Designing an antibody Fv against UPF0102 protein KIG90_08890

The target is KIG90_08890, a UPF0102 protein from Bacteroidales.

Target sequence: MAQHNTLGAAGEQFAYEFLIREGFIVRERNWTMNHLEVDIIAERNGTFHFVEVKTRSQKNGYDPRRAINRQKQNNLINASRAYCRMCRRMDVNVQYDVILLYGSPDHFEMEYMPGYFRMPLRTYR

Starting Fv: VH: EVQLQQSGAELVKPGASVKLSCTASGFTFTFGYMHWVKQRPEQGLEWIGRIYPSNGNTKYDPKFQGKATITADTSSNSAYLQLSSLTSEDTAVYYCSRSELLGPLTYWGQGTLVTVSA VL: DIQMTQSPSSLSASLGGKVTITCKASQDVVARLAWYQHKPGKGPRLLIHYAELGEPGIPSRFSGSGSGRDYSFSISNLEPEDIATYYCLQFNSGPTFGGGTKLEIK

Predicted complex (target, then binder):
Amino acid sequence: MAQHNTLGAAGEQFAYEFLIREGFIVRERNWTMNHLEVDIIAERNGTFHFVEVKTRSQKNGYDPRRAINRQKQNNLINASRAYCRMCRRMDVNVQYDVILLYGSPDHFEMEYMPGYFRMPLRTYR
Amino acid sequence: EVQLQQSGAELVKPGASVKLSCTASGFTFTFGYMHWVKQRPEQGLEWIGRIYPSNGNTKYDPKFQGKATITADTSSNSAYLQLSSLTSEDTAVYYCSRSELLGPLTYWGQGTLVTVSA
Amino acid sequence: DIQMTQSPSSLSASLGGKVTITCKASQDVVARLAWYQHKPGKGPRLLIHYAELGEPGIPSRFSGSGSGRDYSFSISNLEPEDIATYYCLQFNSGPTFGGGTKLEIK
């Protein structure tokens, strides 16, 4: 009974269980469309949450603001637009969340950052 | 909807003890920390301590060691703060709060006023 | 134990203006720094977490910045509802609050 588990897959499972316990409905796991990827798409109170899960060995010295770069933020925005269009749900609120996990599958610690970034639309000045 | 409902105001005598309660709803009570915070009149906020309800593990600010005891009851989704050997310095509003594991204090109760008066 | 030094202890500003409050930690808190608004009779309200991230639903006129031991919080376009006391909190270890800043609007 061998599984090809990674620390990342175990972390994503932990994050999924956390979201369920917090009253989310999980719509998708590991959703992909062309080059777009989202770890977890969840819904609560009329809002679609596009959730990125990152797993690390330890918390010490890690600045959580570096969890996802601008390219990944843009990819999440594009993914949310594509997903909502596909589901014919272009009028729902969209939120982008990050979950950081530290340690190993037997003992994860977690930081949840709802609304990790707001729409990165600065006017192009 | 996350709610933390605290017990009502207390008027107590010096030397006595008091036990405050905080009942949680809208989240999984055992999957995060419950905290207690003190605010004296015209003073700032002071963190007292926290408990992880599923295993009862606590941590306290050294200033409150021996003064405060935090407990939890998972069957009633409630956290408790017991204050012993009350003095006028214990007159304050006491808040309960909730954090998700390593996160900040996100959800807060309305506060409970404790007045210590002879 | 991490100590937080918040300044100023009070300040006064005009509607539509901008204020800045600072917190200095005794040790590096690696962006695990939150800012709270507190009004009498209510529990504190989380505005900024992880130094610069706004809580969902919080107006963008509230902002934060900083790294290491040194953190700042600003309110732009001040409104009457912003009259409150503001606190920083480090949560890198056992949480510690700053001393607070009372904001008045004249």

The site spans a helix bearing F18, R21 and E22, a strand running through E109 to P114, and flanking stretches that carry K59, R65 and R118. Binder residues are marked HC (heavy chain) or LC (light chain), and unmarked residues belong to the target. Numbering is sequential along each chain. Every structure and binding effect described here is predicted by computation rather than measured. Each variant is built on the best design so far, called the reference.

1. LC L53I alters a leucine resting against M113 and Y116, and LC G54L replaces a glycine that only grazes P114, G115 and R118. Predicted affinity is higher, and this variant becomes the reference. The isoleucine keeps both partners, the new leucine lies against R118, and hydrogen bonds form from LC H49 to the P114 backbone and from the LC E55 backbone to R118. Leucine may help by covering the arginine's aliphatic stem.

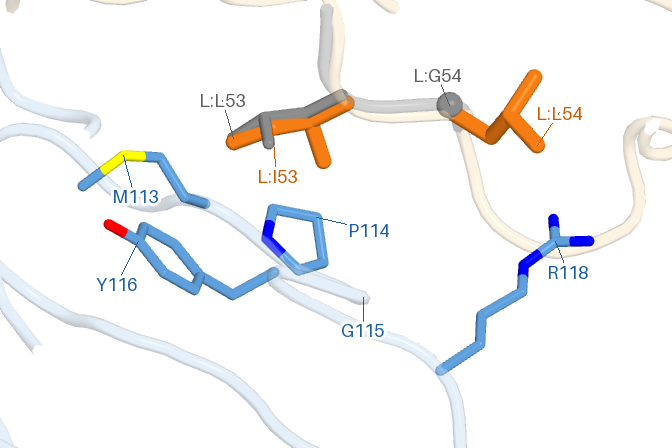
LC L53I and LC G54L near M113, Y116 and R118, with old side chains gray, new ones orange and target residues blue. Dashes in these pictures mark polar contacts in a single prediction; a bond that most other predictions lack is treated as absent in the text.

2. HC L101F, LC Y50N and LC L54K come together. HC L101 skims F14 and M110, LC L54 meets R118, and LC Y50 contacts P64, E111 and M113 while hydrogen-bonding to E111. The modelled interface deteriorates sharply. The variant cannot be placed reliably on the target, so no contacts explain the result, though losing the well-connected tyrosine is a plausible cause.

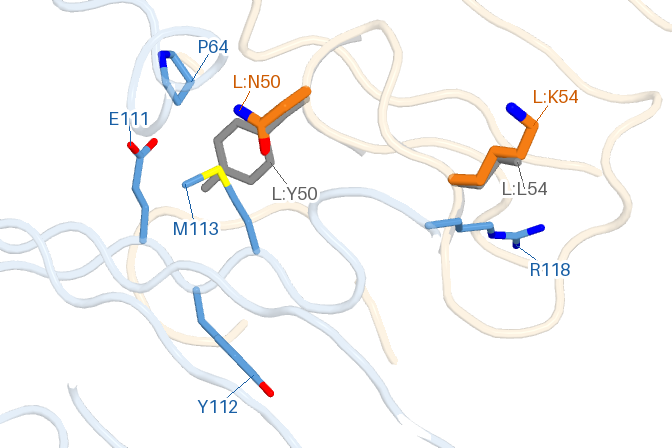
LC Y50N and LC L54K with P64, E111, M113 and R118.

3. LC Y50S changes the same tyrosine, alongside HC L102M and LC V30T. HC L102 nestles among Y102, E109, M110 and E111, sharing a backbone hydrogen bond with M110, while LC V30 touches G61 and D63. Predicted affinity is far lower. Serine hardly reaches the target, methionine touches only K59 and E109, and threonine keeps just G61. Two anchors have probably been weakened at once.

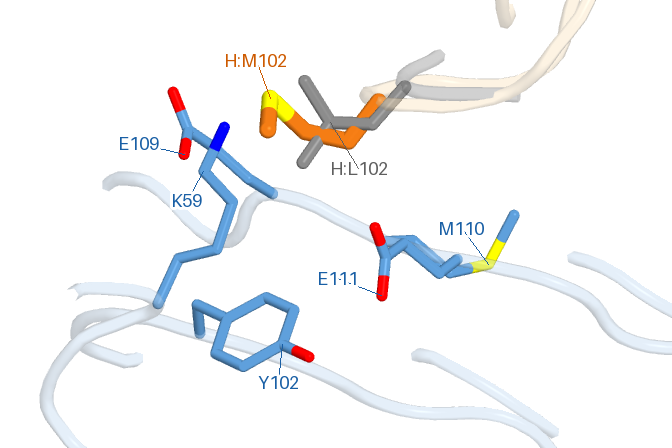
HC L102M among K59, Y102, E109, M110 and E111.

4. HC F31Y modifies a ring lying against F14, F18 and R21. With it, HC L101F enlarges a loosely engaged leucine and LC L54G removes the side chain on R118. The combination is expected to reduce affinity. The new phenylalanine gains F18 and M110, but tyrosine keeps only R21, HC L102 loses its packing against Y102 and M110, and the hold on R118 loosens. These losses seem to outweigh the gain.

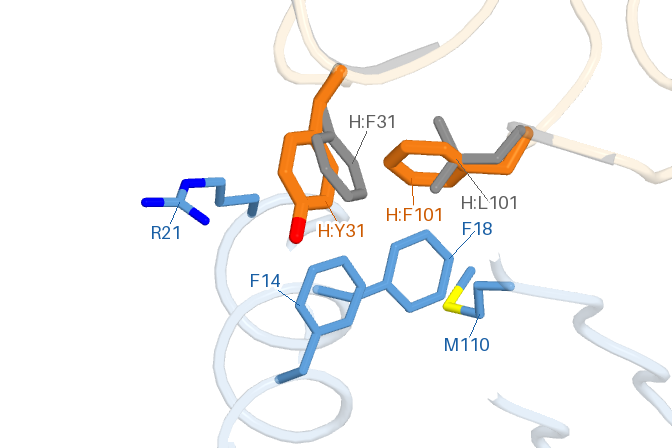
HC F31Y and HC L101F beside F14, F18, R21 and M110.

5. HC F31M swaps that helix-facing ring for a flexible chain, again with LC L54G beside R118. Predicted affinity is lower. Methionine contacts only R21, glycine scarcely meets R118, and HC T28 loses a backbone hydrogen bond to R21. Reduced packing at either site could be responsible.

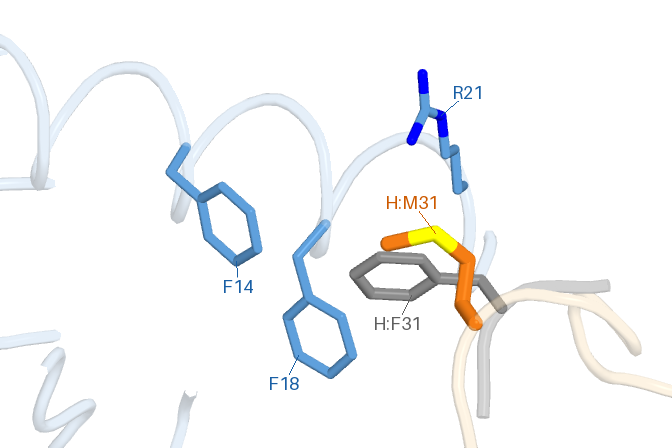
HC F31M facing F14, F18 and R21.

6. HC T28A, HC G32N and HC E100H all lie near the helix. HC T28 touches R21 and hydrogen-bonds to its backbone, HC G32 has no stable partner, and HC E100 contacts F18 close to the like-charged E22. The modelled interface improves, and all three substitutions enter the reference. Histidine fits against F18, E22, M110 and Y112, and both the asparagine and the alanine backbone hydrogen-bond to E22, although HC F31 leaves F14 and F18. The likely benefit is that E22 trades a repelling neighbour for polar partners.

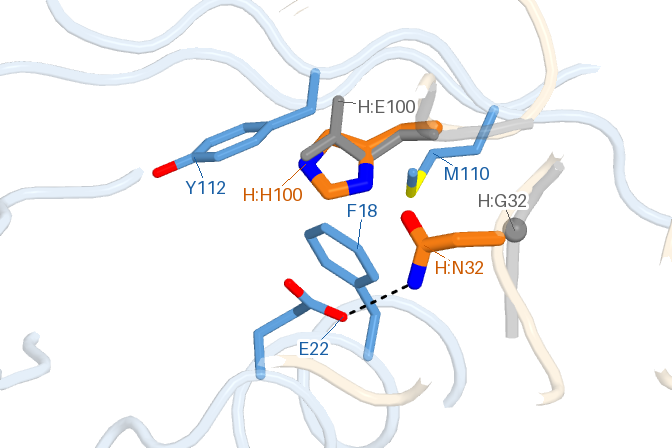
HC E100H and HC G32N with F18, E22, M110 and Y112.

7. HC H100V replaces that histidine, HC L102I reshapes the leucine on the strand, and LC E52Y replaces a glutamate salt-bridged to R65. Together they are expected to reduce affinity. Valine misses E22 and Y112, isoleucine keeps its backbone bond but stops packing against M110, and tyrosine merely leans on R65. HC N32 also loses its bond to E22, so poorer pairing with that acid may contribute.

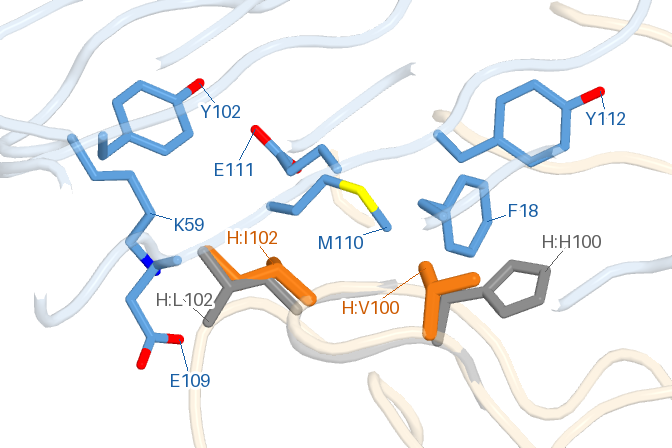
HC L102I and HC H100V near F18, Y102, M110 and Y112.

8. HC F31L changes a residue now touching only R21, and HC L102Y puts a ring where leucine meets Y102 and E109 through E111. The modelled interface deteriorates. HC L31 still reaches R21, but the tyrosine retains only E109 and lacks the backbone bond to M110. The ring is probably a poor fit for this space.

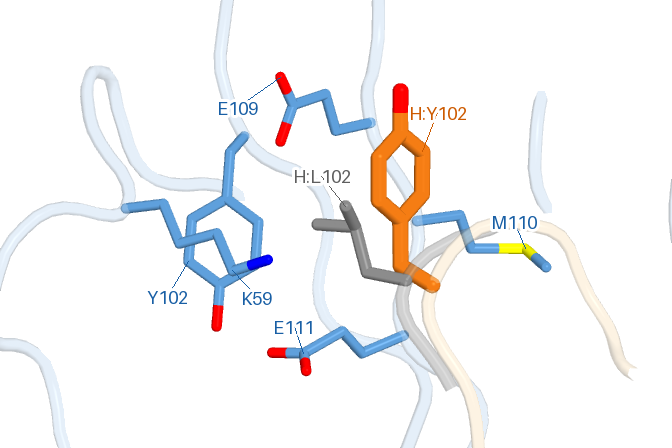
HC L102Y with target residues Y102, E109, M110 and E111.

9. HC L101I, LC E52D and LC I53G alter, respectively, the contacts with E109 and M110, with R65, and with M113 and Y116. Predicted affinity is much lower. Aspartate preserves the salt bridge, but isoleucine only brushes M110 and glycine makes no lasting contact. Uncovering the hydrophobic surface of M113 and Y116 is a likely cost, though it is not tested alone.

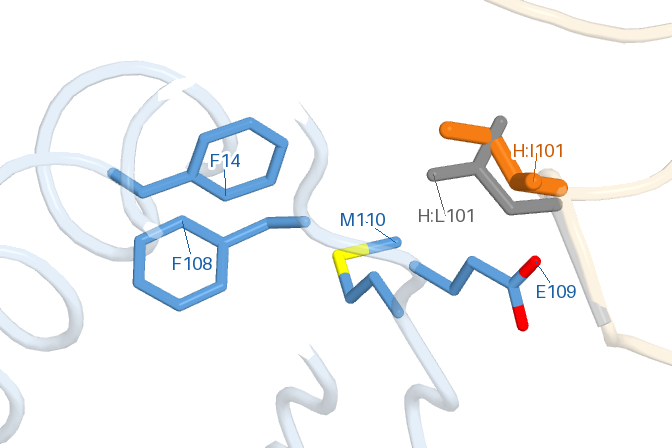
HC L101I near F14, F108, E109 and M110.

10. HC H100K places a positive charge where histidine meets F18, E22, M110 and Y112, while LC L54V shortens the side chain on R118. This pair is expected to reduce affinity. Valine still touches R118, and lysine keeps F18 and forms a salt bridge with E22. However, lysine misses M110 and Y112, and HC N32 lets go of E22. A charge pair apparently cannot repay those losses.

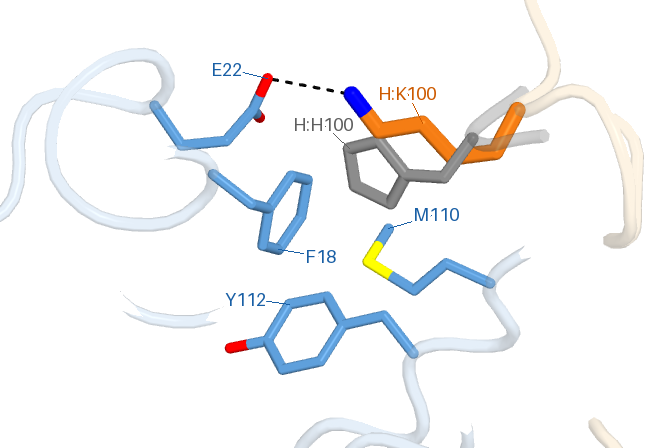
HC H100K among F18, E22, M110 and Y112.

11. HC A28T, LC I53L and LC L54G restore three starting residues. The alanine contacts R21 and E22, and the LC pair covers M113, Y116 and R118. Predicted affinity is lower. Leucine keeps M113 and Y116, but threonine only skims R21, and both the packing on R118 and its bond to LC E55 vanish. Every return to LC G54 has accompanied a decline, suggesting that a side chain matters there.

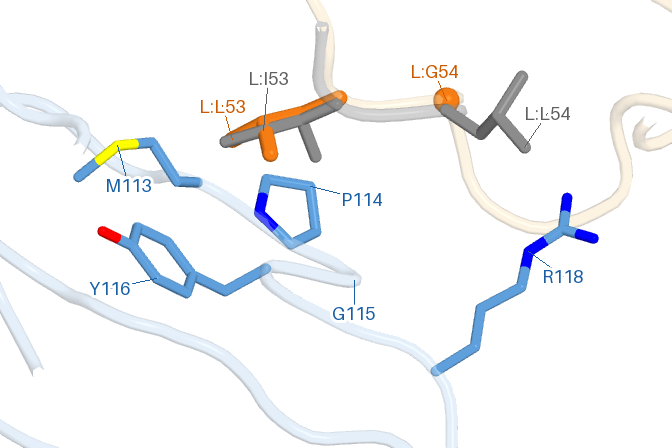
LC I53L and LC L54G beside M113, Y116 and R118.

12. HC F31L, HC L101G and LC E52S shrink the residues touching, in turn, R21, the E109 and M110 pair, and R65. Predicted affinity is about the same, and the reference stands. Leucine keeps R21, while glycine and serine nearly lose contact. The salt bridge to R65 disappears, as does one between HC R98 and E22. The contacts do not explain why this costs so little, but these three positions appear tolerant.

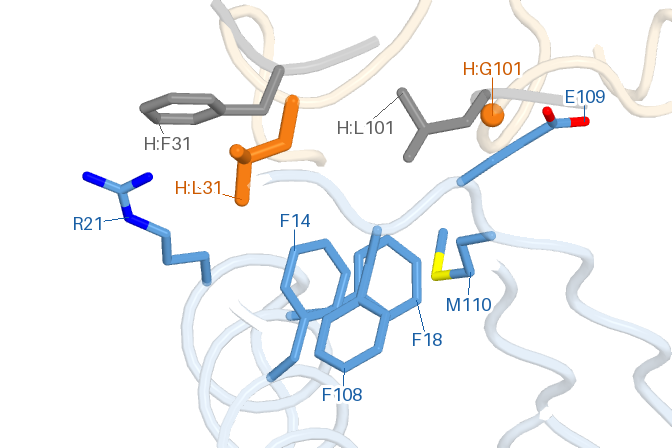
HC L101G and HC F31L with F18, R21, E109 and M110.

13. HC N32Y replaces a hydrogen-bond partner of E22, and LC P56Y replaces a proline seated on Q95 and P114. The modelled interface deteriorates severely. HC Y32 still bonds to E22, but LC Y56 just grazes Q95, HC H100 parts from E22, and HC L101 loses E109 and M110. Either bulky ring could disturb the fit, as could the loss of proline's rigidity.

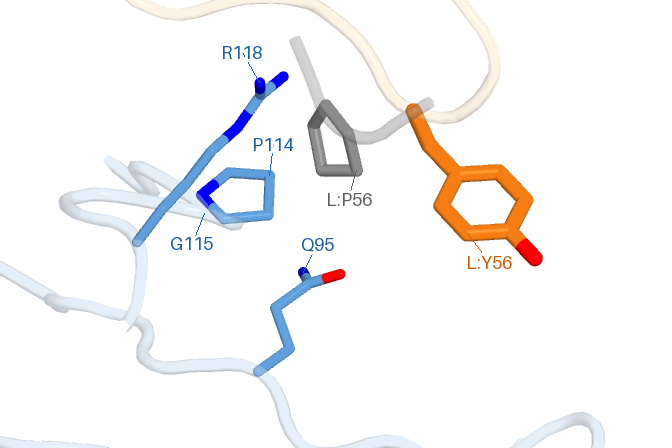
LC P56Y near Q95, P114, G115 and R118.

14. HC A28T changes the alanine by R21 and E22, HC H100W enlarges the ring between helix and strand, and LC E55L alters a residue whose backbone bonds to R118. The substitutions are expected to leave affinity essentially unchanged and are not kept. Tryptophan retains all the histidine's partners, adding P114 and a hydrogen bond to E22, and leucine preserves the R118 bond. Threonine lacks the alanine's bond to E22 and LC H49 loses its bond to P114, which may offset the gains.

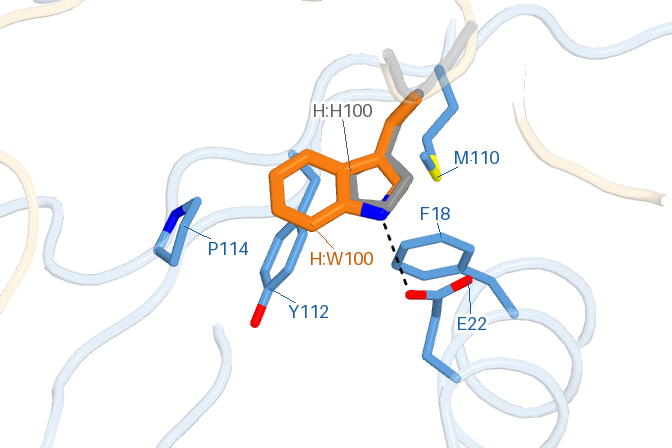
HC H100W among F18, E22, M110, Y112 and P114.

The best design is variant 6, with predicted affinity far higher than at the start. It carries HC T28A, HC G32N, HC E100H, LC L53I and LC G54L.

Final Fv: VH: EVQLQQSGAELVKPGASVKLSCTASGFAFTFNYMHWVKQRPEQGLEWIGRIYPSNGNTKYDPKFQGKATITADTSSNSAYLQLSSLTSEDTAVYYCSRSHLLGPLTYWGQGTLVTVSA VL: DIQMTQSPSSLSASLGGKVTITCKASQDVVARLAWYQHKPGKGPRLLIHYAEILEPGIPSRFSGSGSGRDYSFSISNLEPEDIATYYCLQFNSGPTFGGGTKLEIK

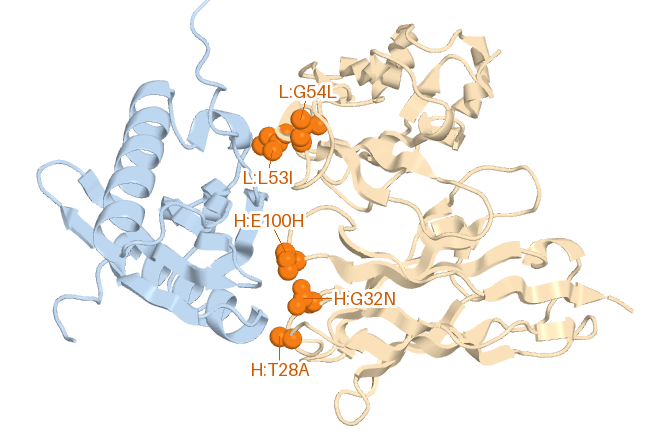
The final complex, with the target pale blue, the binder pale orange and side chains that differ from the start as orange spheres.

Because substitutions always come in groups, the preferences at single positions are inferences. The predictions favor a core of HC L102 and LC Y50 against the strand, with the untested LC R32 pairing with E111. Beside it, they favor aliphatic side chains at LC 53 and LC 54, covering M113, Y116 and R118, and proline at LC 56. At the helix, they favor a small hydrogen-bond donor at HC 32 and a ring with a polar nitrogen at HC 100, either histidine or possibly tryptophan. HC 31, HC 101 and LC 52 look more forgiving. The predictions argue against an acid beside E22, small residues at LC 50, glycine at LC 53 or LC 54, reshaping HC L102, and placing tyrosines at HC 32 and LC 56 together.